Binding a hydrophobic patch ringed by acidic side chains

A surface that mixes exposed hydrocarbon with charge poses an awkward chemical problem: a binder must cover the nonpolar part without stripping water from charged groups it cannot pair. The site considered here, on an RNA polymerase alpha subunit C-terminal domain-containing protein from Bacteroidota, is of this kind. Methionine, leucine and valine side chains lie among several glutamates, beside a tail that ends in two tryptophans.

Target sequence: MIMNKQAQTHPIATLETTVEFREACRKHGFETFEELLEIQSEDLTGKYCFSMHNLMEFVEIARKLGLEDEIKEGDWW

Starting binder sequence: SFEIVRKFRKKVKKAKDLDDIVDPAEDFIEELKEELEKYDVDDLEEIYEEVFDILIDHGLDPKDKKVRIFFKNLGLMMKKLIEEKKASQ

Folding the sequences together gives this model.
Amino acid sequence: MIMNKQAQTHPIATLETTVEFREACRKHGFETFEELLEIQSEDLTGKYCFSMHNLMEFVEIARKLGLEDEIKEGDWW
Amino acid sequence: SFEIVRKFRKKVKKAKDLDDIVDPAEDFIEELKEELEKYDVDDLEEIYEEVFDILIDHGLDPKDKKVRIFFKNLGLMMKKLIEEKKASQ
Repeated sequence: MIMNKQAQTHPIATLETTVEFREACRKHGFETFEELLEIQSEDLTGKYCFSMHNLMEFVEIARKLGLEDEIKEGDWW
Repeated sequence: SFEIVRKFRKKVKKAKDLDDIVDPAEDFIEELKEELEKYDVDDLEEIYEEVFDILIDHGLDPKDKKVRIFFKNLGLMMKKLIEEKKASQ
């Protein structure tokens, strides 16, 4: 995958989120929304301990930013 | 049918959309984890099938990416519990 060098990043601190979502991101040092997009969705709820509420908020934020198609859905090959 | 499944079905039946199902789904997973010793592998596989039947019967559309991600994550959480049970038997 070639990174888009001109893509705008979205600092999580600038997004309209719940406190719970910001705390979940802060716990693991996530600073930009794009960092979450690089993680498979099952790892967010597994390894990074996002609640299902956090996961659903993540999807809604991606949708609002027009980045929903960038969400990684894991290895279903 | 299993009491854990009947509780879930009741809450989903009252739900208007996916957002109303998230708490019930989290509660269901937490209860299943707490009571895992109660169920053998065949029970867990039956519970898995019933839970997804309930969600499909509610009319959630898996073409919606939010729904699809929700289904996948819930299913993986349940499959992990099934695999843990298999490893311990």

The binder is an 89-residue helical miniprotein that meets the site mainly through its second and fourth helices. Each candidate carries replacements made in the current lead, the best design so far, and is compared with it. All structures and all effects on binding are computational predictions, and none has been measured.

The first candidate, Lys66→Arg/Lys72→Ala in the fourth helix, is a poorer predicted binder than the starting design. Arg66 keeps the salt bridge to the target's Glu60, but gives up packing against Met56 and Glu60 and brings its charge near Arg63. Ala72 cannot make the lysine's hydrogen bond to the backbone of the target's Glu73. Either change could be responsible, and neither is kept.

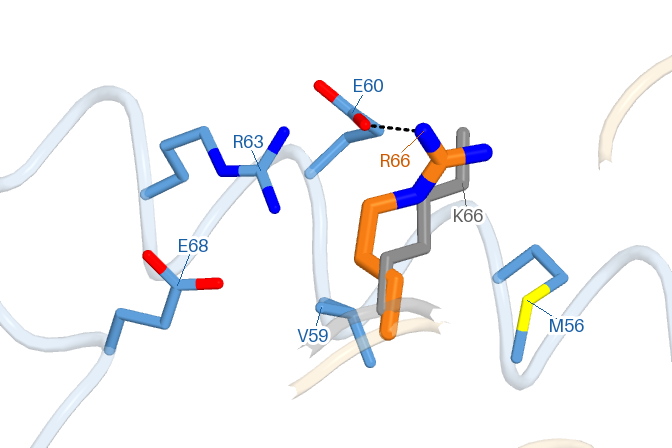
Lys66→Arg beside the target's Met56, Val59, Glu60 and Arg63, with the old side chain in gray, the new one in orange and target residues in blue. These views use one predicted model apiece and draw its polar contacts as dashes; a bond that most other predictions lack is treated as absent in the text.

Glu26→Asp, in the second helix, gives a predicted gain. Both acids hydrogen-bond to the backbone of the target's Met52 and His53, but aspartate, shorter by one methylene, also packs against Ser51. The binder's Val22 now reaches the target's Met56, while its Asp23 stops packing against His53. The shorter side chain probably seats the helix more closely while preserving the hydrogen bonds. This design becomes the current lead.

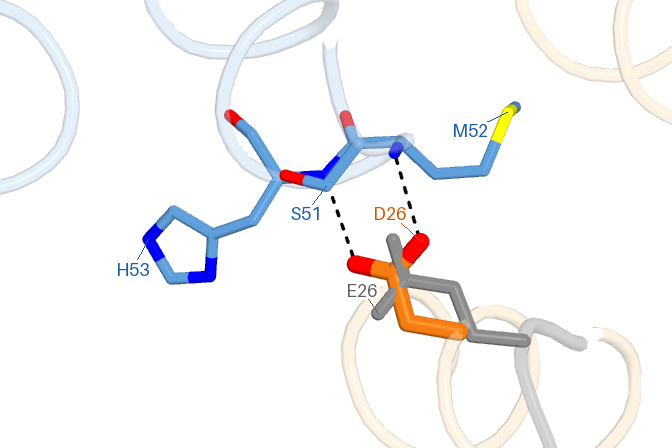
Glu26→Asp with the target's Ser51, Met52 and His53.

Arg68→Asn/Ile69→Ala/Asn73→Asp brings a large predicted loss, and the binder can no longer be placed reliably on the target. In the lead, Arg68 pairs with the target's Glu73, Ile69 packs among Leu55, Val59, Ile71 and Glu73, and Asn73 hydrogen-bonds to Ser41 and Thr45. Removing hydrophobic bulk while making the helix more negative plausibly suits this acidic site badly, though the three effects cannot be separated.

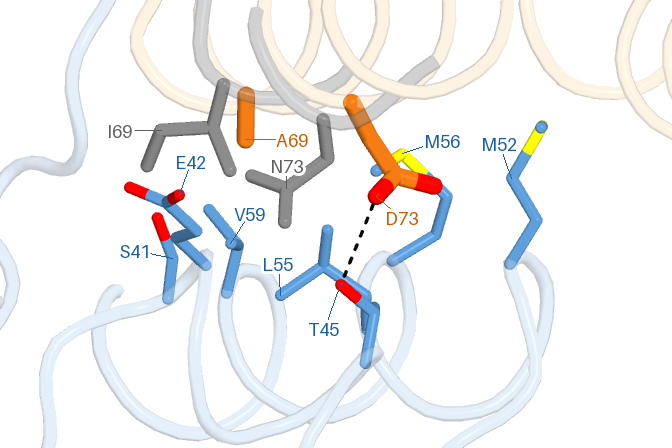
Asn73→Asp and Ile69→Ala with the target's Ser41, Thr45, Leu55 and Val59.

With Asp26→Glu/Lys66→Glu/Leu76→Tyr, the result is a poorer predicted binder. The return to Glu26 forfeits the contact with the target's Ser51. Reversing the charge at binder position 66 removes the salt bridge to the target's Glu60 and leaves only packing against Val59, and the binder's Asp64 loses its pairing with the target's Arg63. Tyr76 adds contact with the target's Trp77, but this apparently does not compensate.

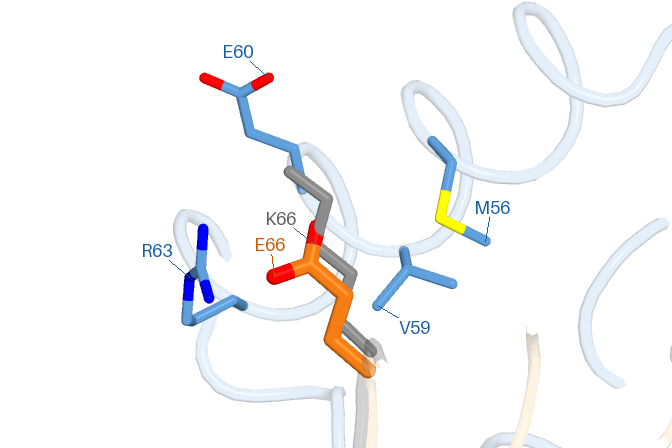
Lys66→Glu with the target's Met56, Val59, Glu60 and Arg63.

Tyr48→Phe/Arg68→Ser leaves predicted binding essentially unchanged, so the lead stands. Position 48, in the binder's third helix, makes no persistent contact with either side chain. Ser68 gives up the arginine's salt bridge to the target's Glu73 and its packing against Trp76, but the binder's Lys72 now pairs with that glutamate. One positive group may simply stand in for another.

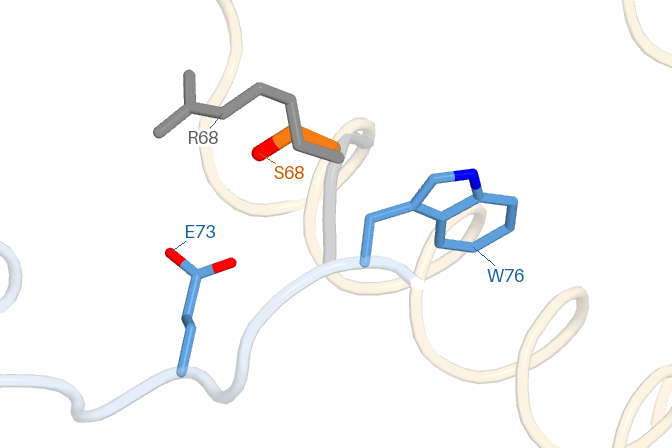
Arg68→Ser with the target's Glu73 and Trp76.

The candidate Arg68→Ser/Asn73→Ser/Leu76→Ser is a better predicted binder. Ser68 hydrogen-bonds to the target's Glu73, with the binder's Lys72 again supplying a salt bridge. Ser73 loses the asparagine's hydrogen bonds to the target's Ser41 and Thr45 but still touches Met52, and Ser76 stays against the target's Glu42. The binder's Phe71 and Lys79 gain contacts with the target's Trp76 and Trp77, respectively. Smaller side chains may let the tail settle against the helix, although no single serine can be credited. All three are carried into the new lead.

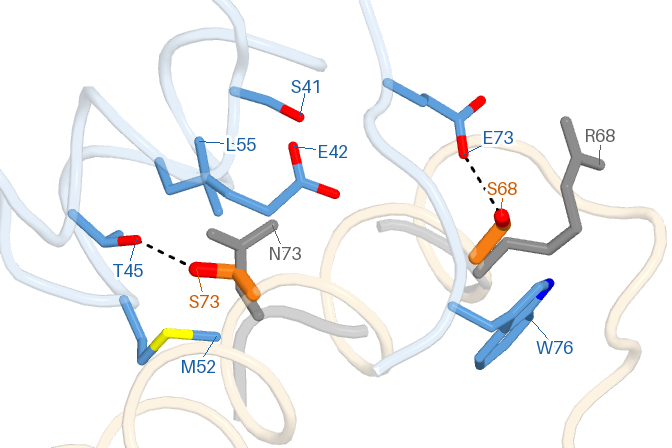
Asn73→Ser and Arg68→Ser with the target's Ser41, Thr45, Met52, Glu73 and Trp76.

A predicted loss follows from Asp26→Asn/Asp64→Asn, which turns two carboxylates into amides. Asn26 retains the hydrogen bond to the backbone of the target's Met52 but not the one to His53, perhaps because an amide has only one accepting oxygen. Asn64, in the loop before the fourth helix, escapes the nearby charge of the target's Glu68 but loses the salt bridge to Arg63. The binder's Lys66 also parts from the target's Glu60.

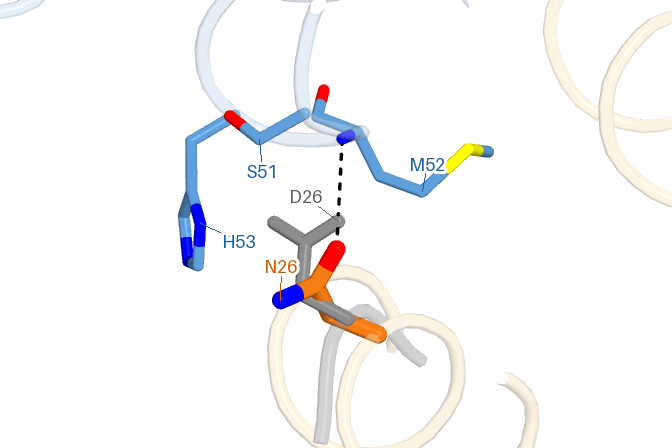
Asp26→Asn with the target's Ser51, Met52 and His53.

Asp26→Tyr/Lys65→Arg/Leu74→Thr yields a much poorer predicted binder. Tyr26 still touches the target's Met52 but makes none of the aspartate's backbone hydrogen bonds. Arg65 preserves the salt bridge to the target's Glu73 and adds a hydrogen bond to the backbone of Ile71. Binder position 74 only grazes the target's Met52 with either residue. The contacts make the tyrosine the likeliest cause, although threonine, a weaker helix former than leucine, could also disturb the fold.

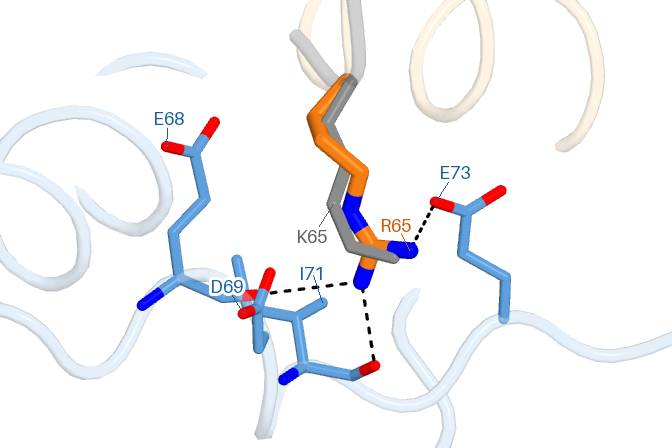
Lys65→Arg with the target's Glu68, Ile71 and Glu73.

Tyr48→Phe/Gly75→Ala makes no appreciable predicted difference and is not adopted. In the current lead, Tyr48 rests on the target's Trp77 and Gly75 brushes it. Neither new residue holds a lasting contact, while the binder's Phe52 picks up the target's Trp76. The tail seems able to trade one partner for another.

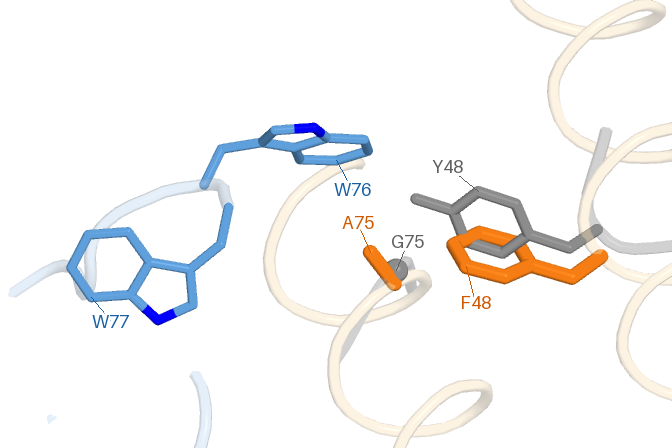
Gly75→Ala and Tyr48→Phe with the target's Trp76 and Trp77.

For Tyr48→His/Gly75→Ser, the prediction is again level with the lead. His48 loses the tyrosine's packing against the target's Trp77, and Ser75 lightly touches the target's Trp76. These more polar residues cost little together, which suggests that both positions lie at the margin of the interface.

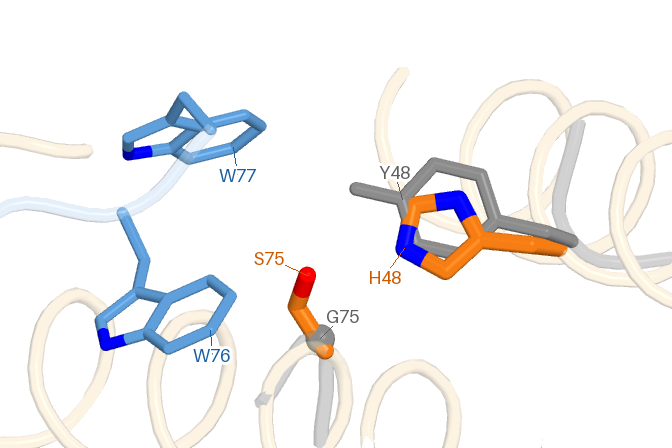
Gly75→Ser and Tyr48→His with the target's Trp76 and Trp77.

Val22→Phe/Lys79→Leu produces a large predicted loss. Val22 fits against the target's Met52, His53 and Met56. Phe22 still reaches both methionines, but the binder's Asp26 loses its packing against Ser51 and Met52 and its hydrogen bond to the Met52 backbone. The larger ring probably props the second helix away from the surface. Leu79 also loses the lysine's contact with the target's Trp77, so the cost may be shared.

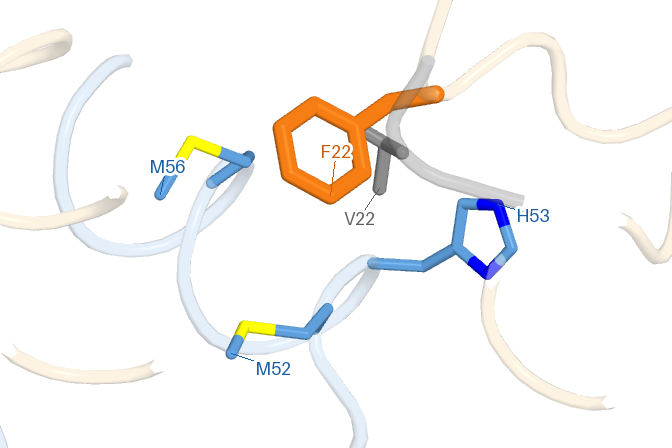
Val22→Phe with the target's Met52, His53 and Met56.

The pair Lys65→Met/Ser68→Asp makes a poorer predicted binder. Met65 still packs against the target's Glu68 but has no charge with which to pair with Glu73. Asp68 puts a carboxylate next to the same Glu73, where serine offered a hydrogen bond. Both replacements plausibly make this acidic neighborhood less favorable.

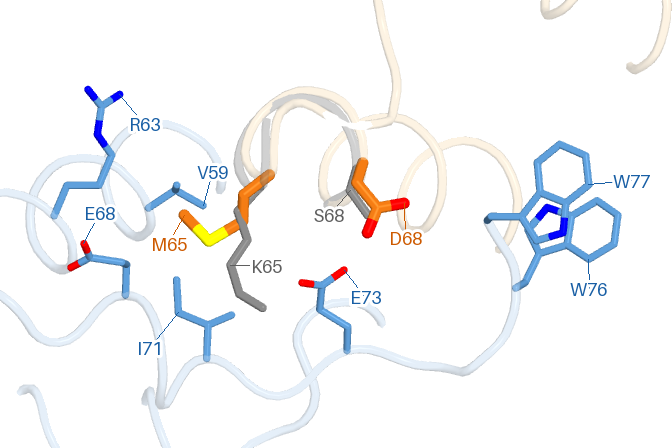
Lys65→Met and Ser68→Asp with the target's Glu68, Ile71 and Glu73.

Asp53→Asn/Phe71→Leu/Lys72→Gly gives neither a predicted gain nor a loss, and the lead is retained. Binder position 53 stays clear of the target, and Leu71 packs against the target's Trp77 where phenylalanine met Trp76. Gly72 surrenders the lysine's salt bridge to the target's Glu73, its hydrogen bond to the Gly74 backbone and its packing against Trp76. The binder's Ser73 gains a hydrogen bond to the target's Ser41 backbone. Either the lysine is dispensable here or other changes offset its removal.

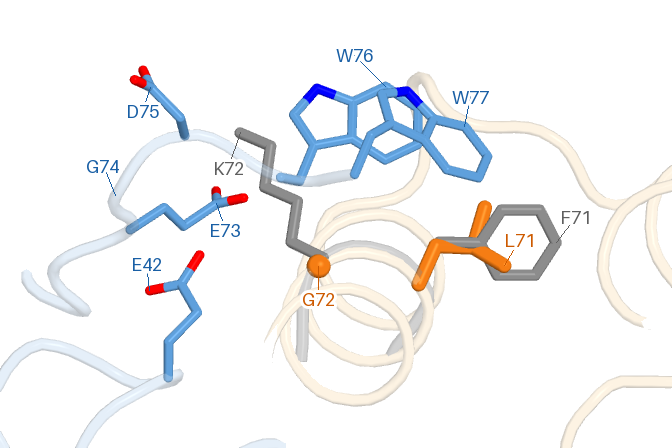
Lys72→Gly and Phe71→Leu with the target's Glu73, Gly74, Trp76 and Trp77.

Alone, Ser68→Thr is neutral in its predicted effect. Threonine keeps the hydrogen bond to the target's Glu73 and adds packing against Trp76. The extra methyl group is accommodated without evident benefit, so serine remains.

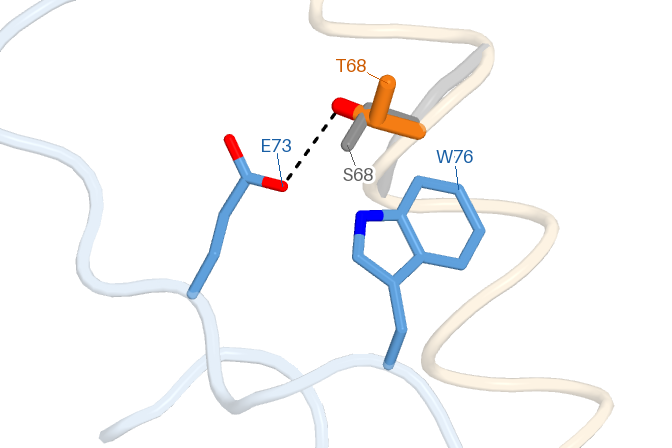
Ser68→Thr with the target's Glu73 and Trp76.

A predicted gain comes from Tyr48→Phe/Phe71→Leu. Phe48 packs against the target's Trp77 and Leu71 against its Trp76, just as their predecessors did, so the contacts do not explain the improvement. Each replacement has already appeared, with other partners, in a candidate showing no predicted change, and neither can be credited alone. The pair is carried forward as the current lead.

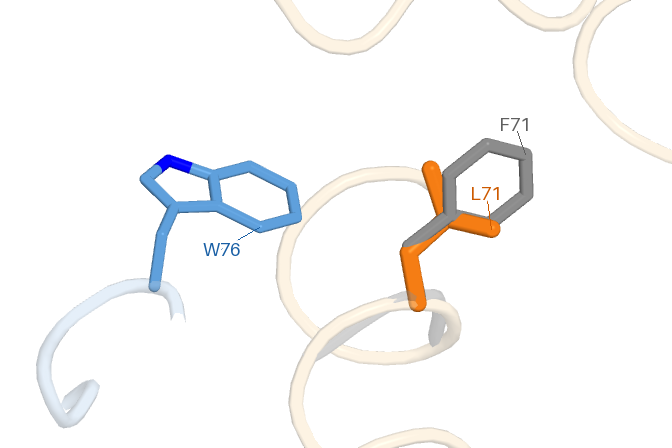
Phe71→Leu with the target's Trp76.

Ser73→Pro makes a far poorer predicted binder. Serine lies against the target's Thr45 and Met52, whereas proline touches Ser41, Glu42, Thr45 and Leu55. Along the same helix, packing is lost between the binder's Lys66 and the target's Glu60, between Lys72 and Glu42, and between Met77 and Met52. Proline lacks the backbone hydrogen needed in the middle of a helix, and the likely distortion would account for losses on both sides of it.

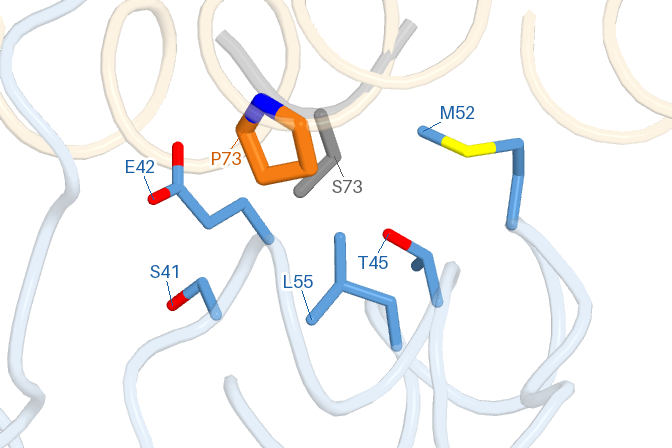
Ser73→Pro with the target's Ser41, Glu42, Thr45, Met52 and Leu55.

With Phe52→Ala in the third helix, predicted binding holds about steady, and the lead is unchanged. The ring's contact with the target's Trp77 disappears, but the binder's Leu71 gains a backbone hydrogen bond to that tryptophan and its Lys72 packs against the target's Asp75. The tail again appears to find other partners.

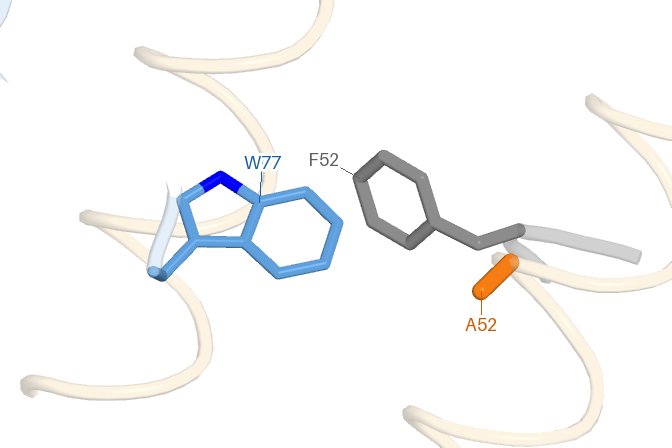
Phe52→Ala with the target's Trp77.

The best design overall thus carries Glu26→Asp/Tyr48→Phe/Arg68→Ser/Phe71→Leu/Asn73→Ser/Leu76→Ser. It is a far better predicted binder than the starting design, and its interface is modelled with confidence.

Final binder sequence: SFEIVRKFRKKVKKAKDLDDIVDPADDFIEELKEELEKYDVDDLEEIFEEVFDILIDHGLDPKDKKVSIFLKSLGSMMKKLIEEKKASQ

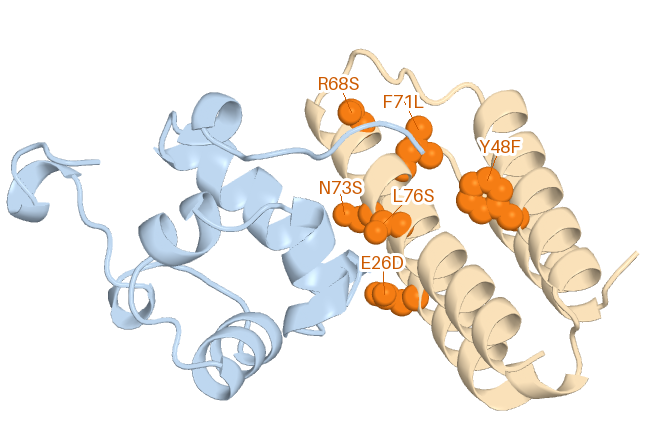
The final complex, with the target in pale blue, the binder in pale orange and the side chains that differ from the start as orange spheres.

The predictions favor a binder that covers the target's Met52, Leu55, Met56 and Val59 with closely fitted nonpolar side chains. Here these are Val22, Ile69, Phe70 and Met77, although the last two were never varied. At binder position 26, aspartate is preferred to glutamate for hydrogen bonding to the backbone of the target's Met52 and His53. Around this core the favored charges are complementary, with the binder's Lys65 facing the target's Glu73, Lys66 facing Glu60, and Asp64 facing Arg63.

Small polar residues suit binder positions 68, 73 and 76 as a group, and threonine serves as well as serine at 68. The binder's Phe48 and Leu71 are favored together beside the target's tryptophans, while its positions 52 and 75 appear tolerant. The clearest thing to avoid is proline in the middle of the fourth helix. On the less direct evidence of combined replacements, the predictions also disfavor aromatic bulk at binder positions 22 and 26, trimming Ile69, and placing new carboxylates opposite the target's glutamates.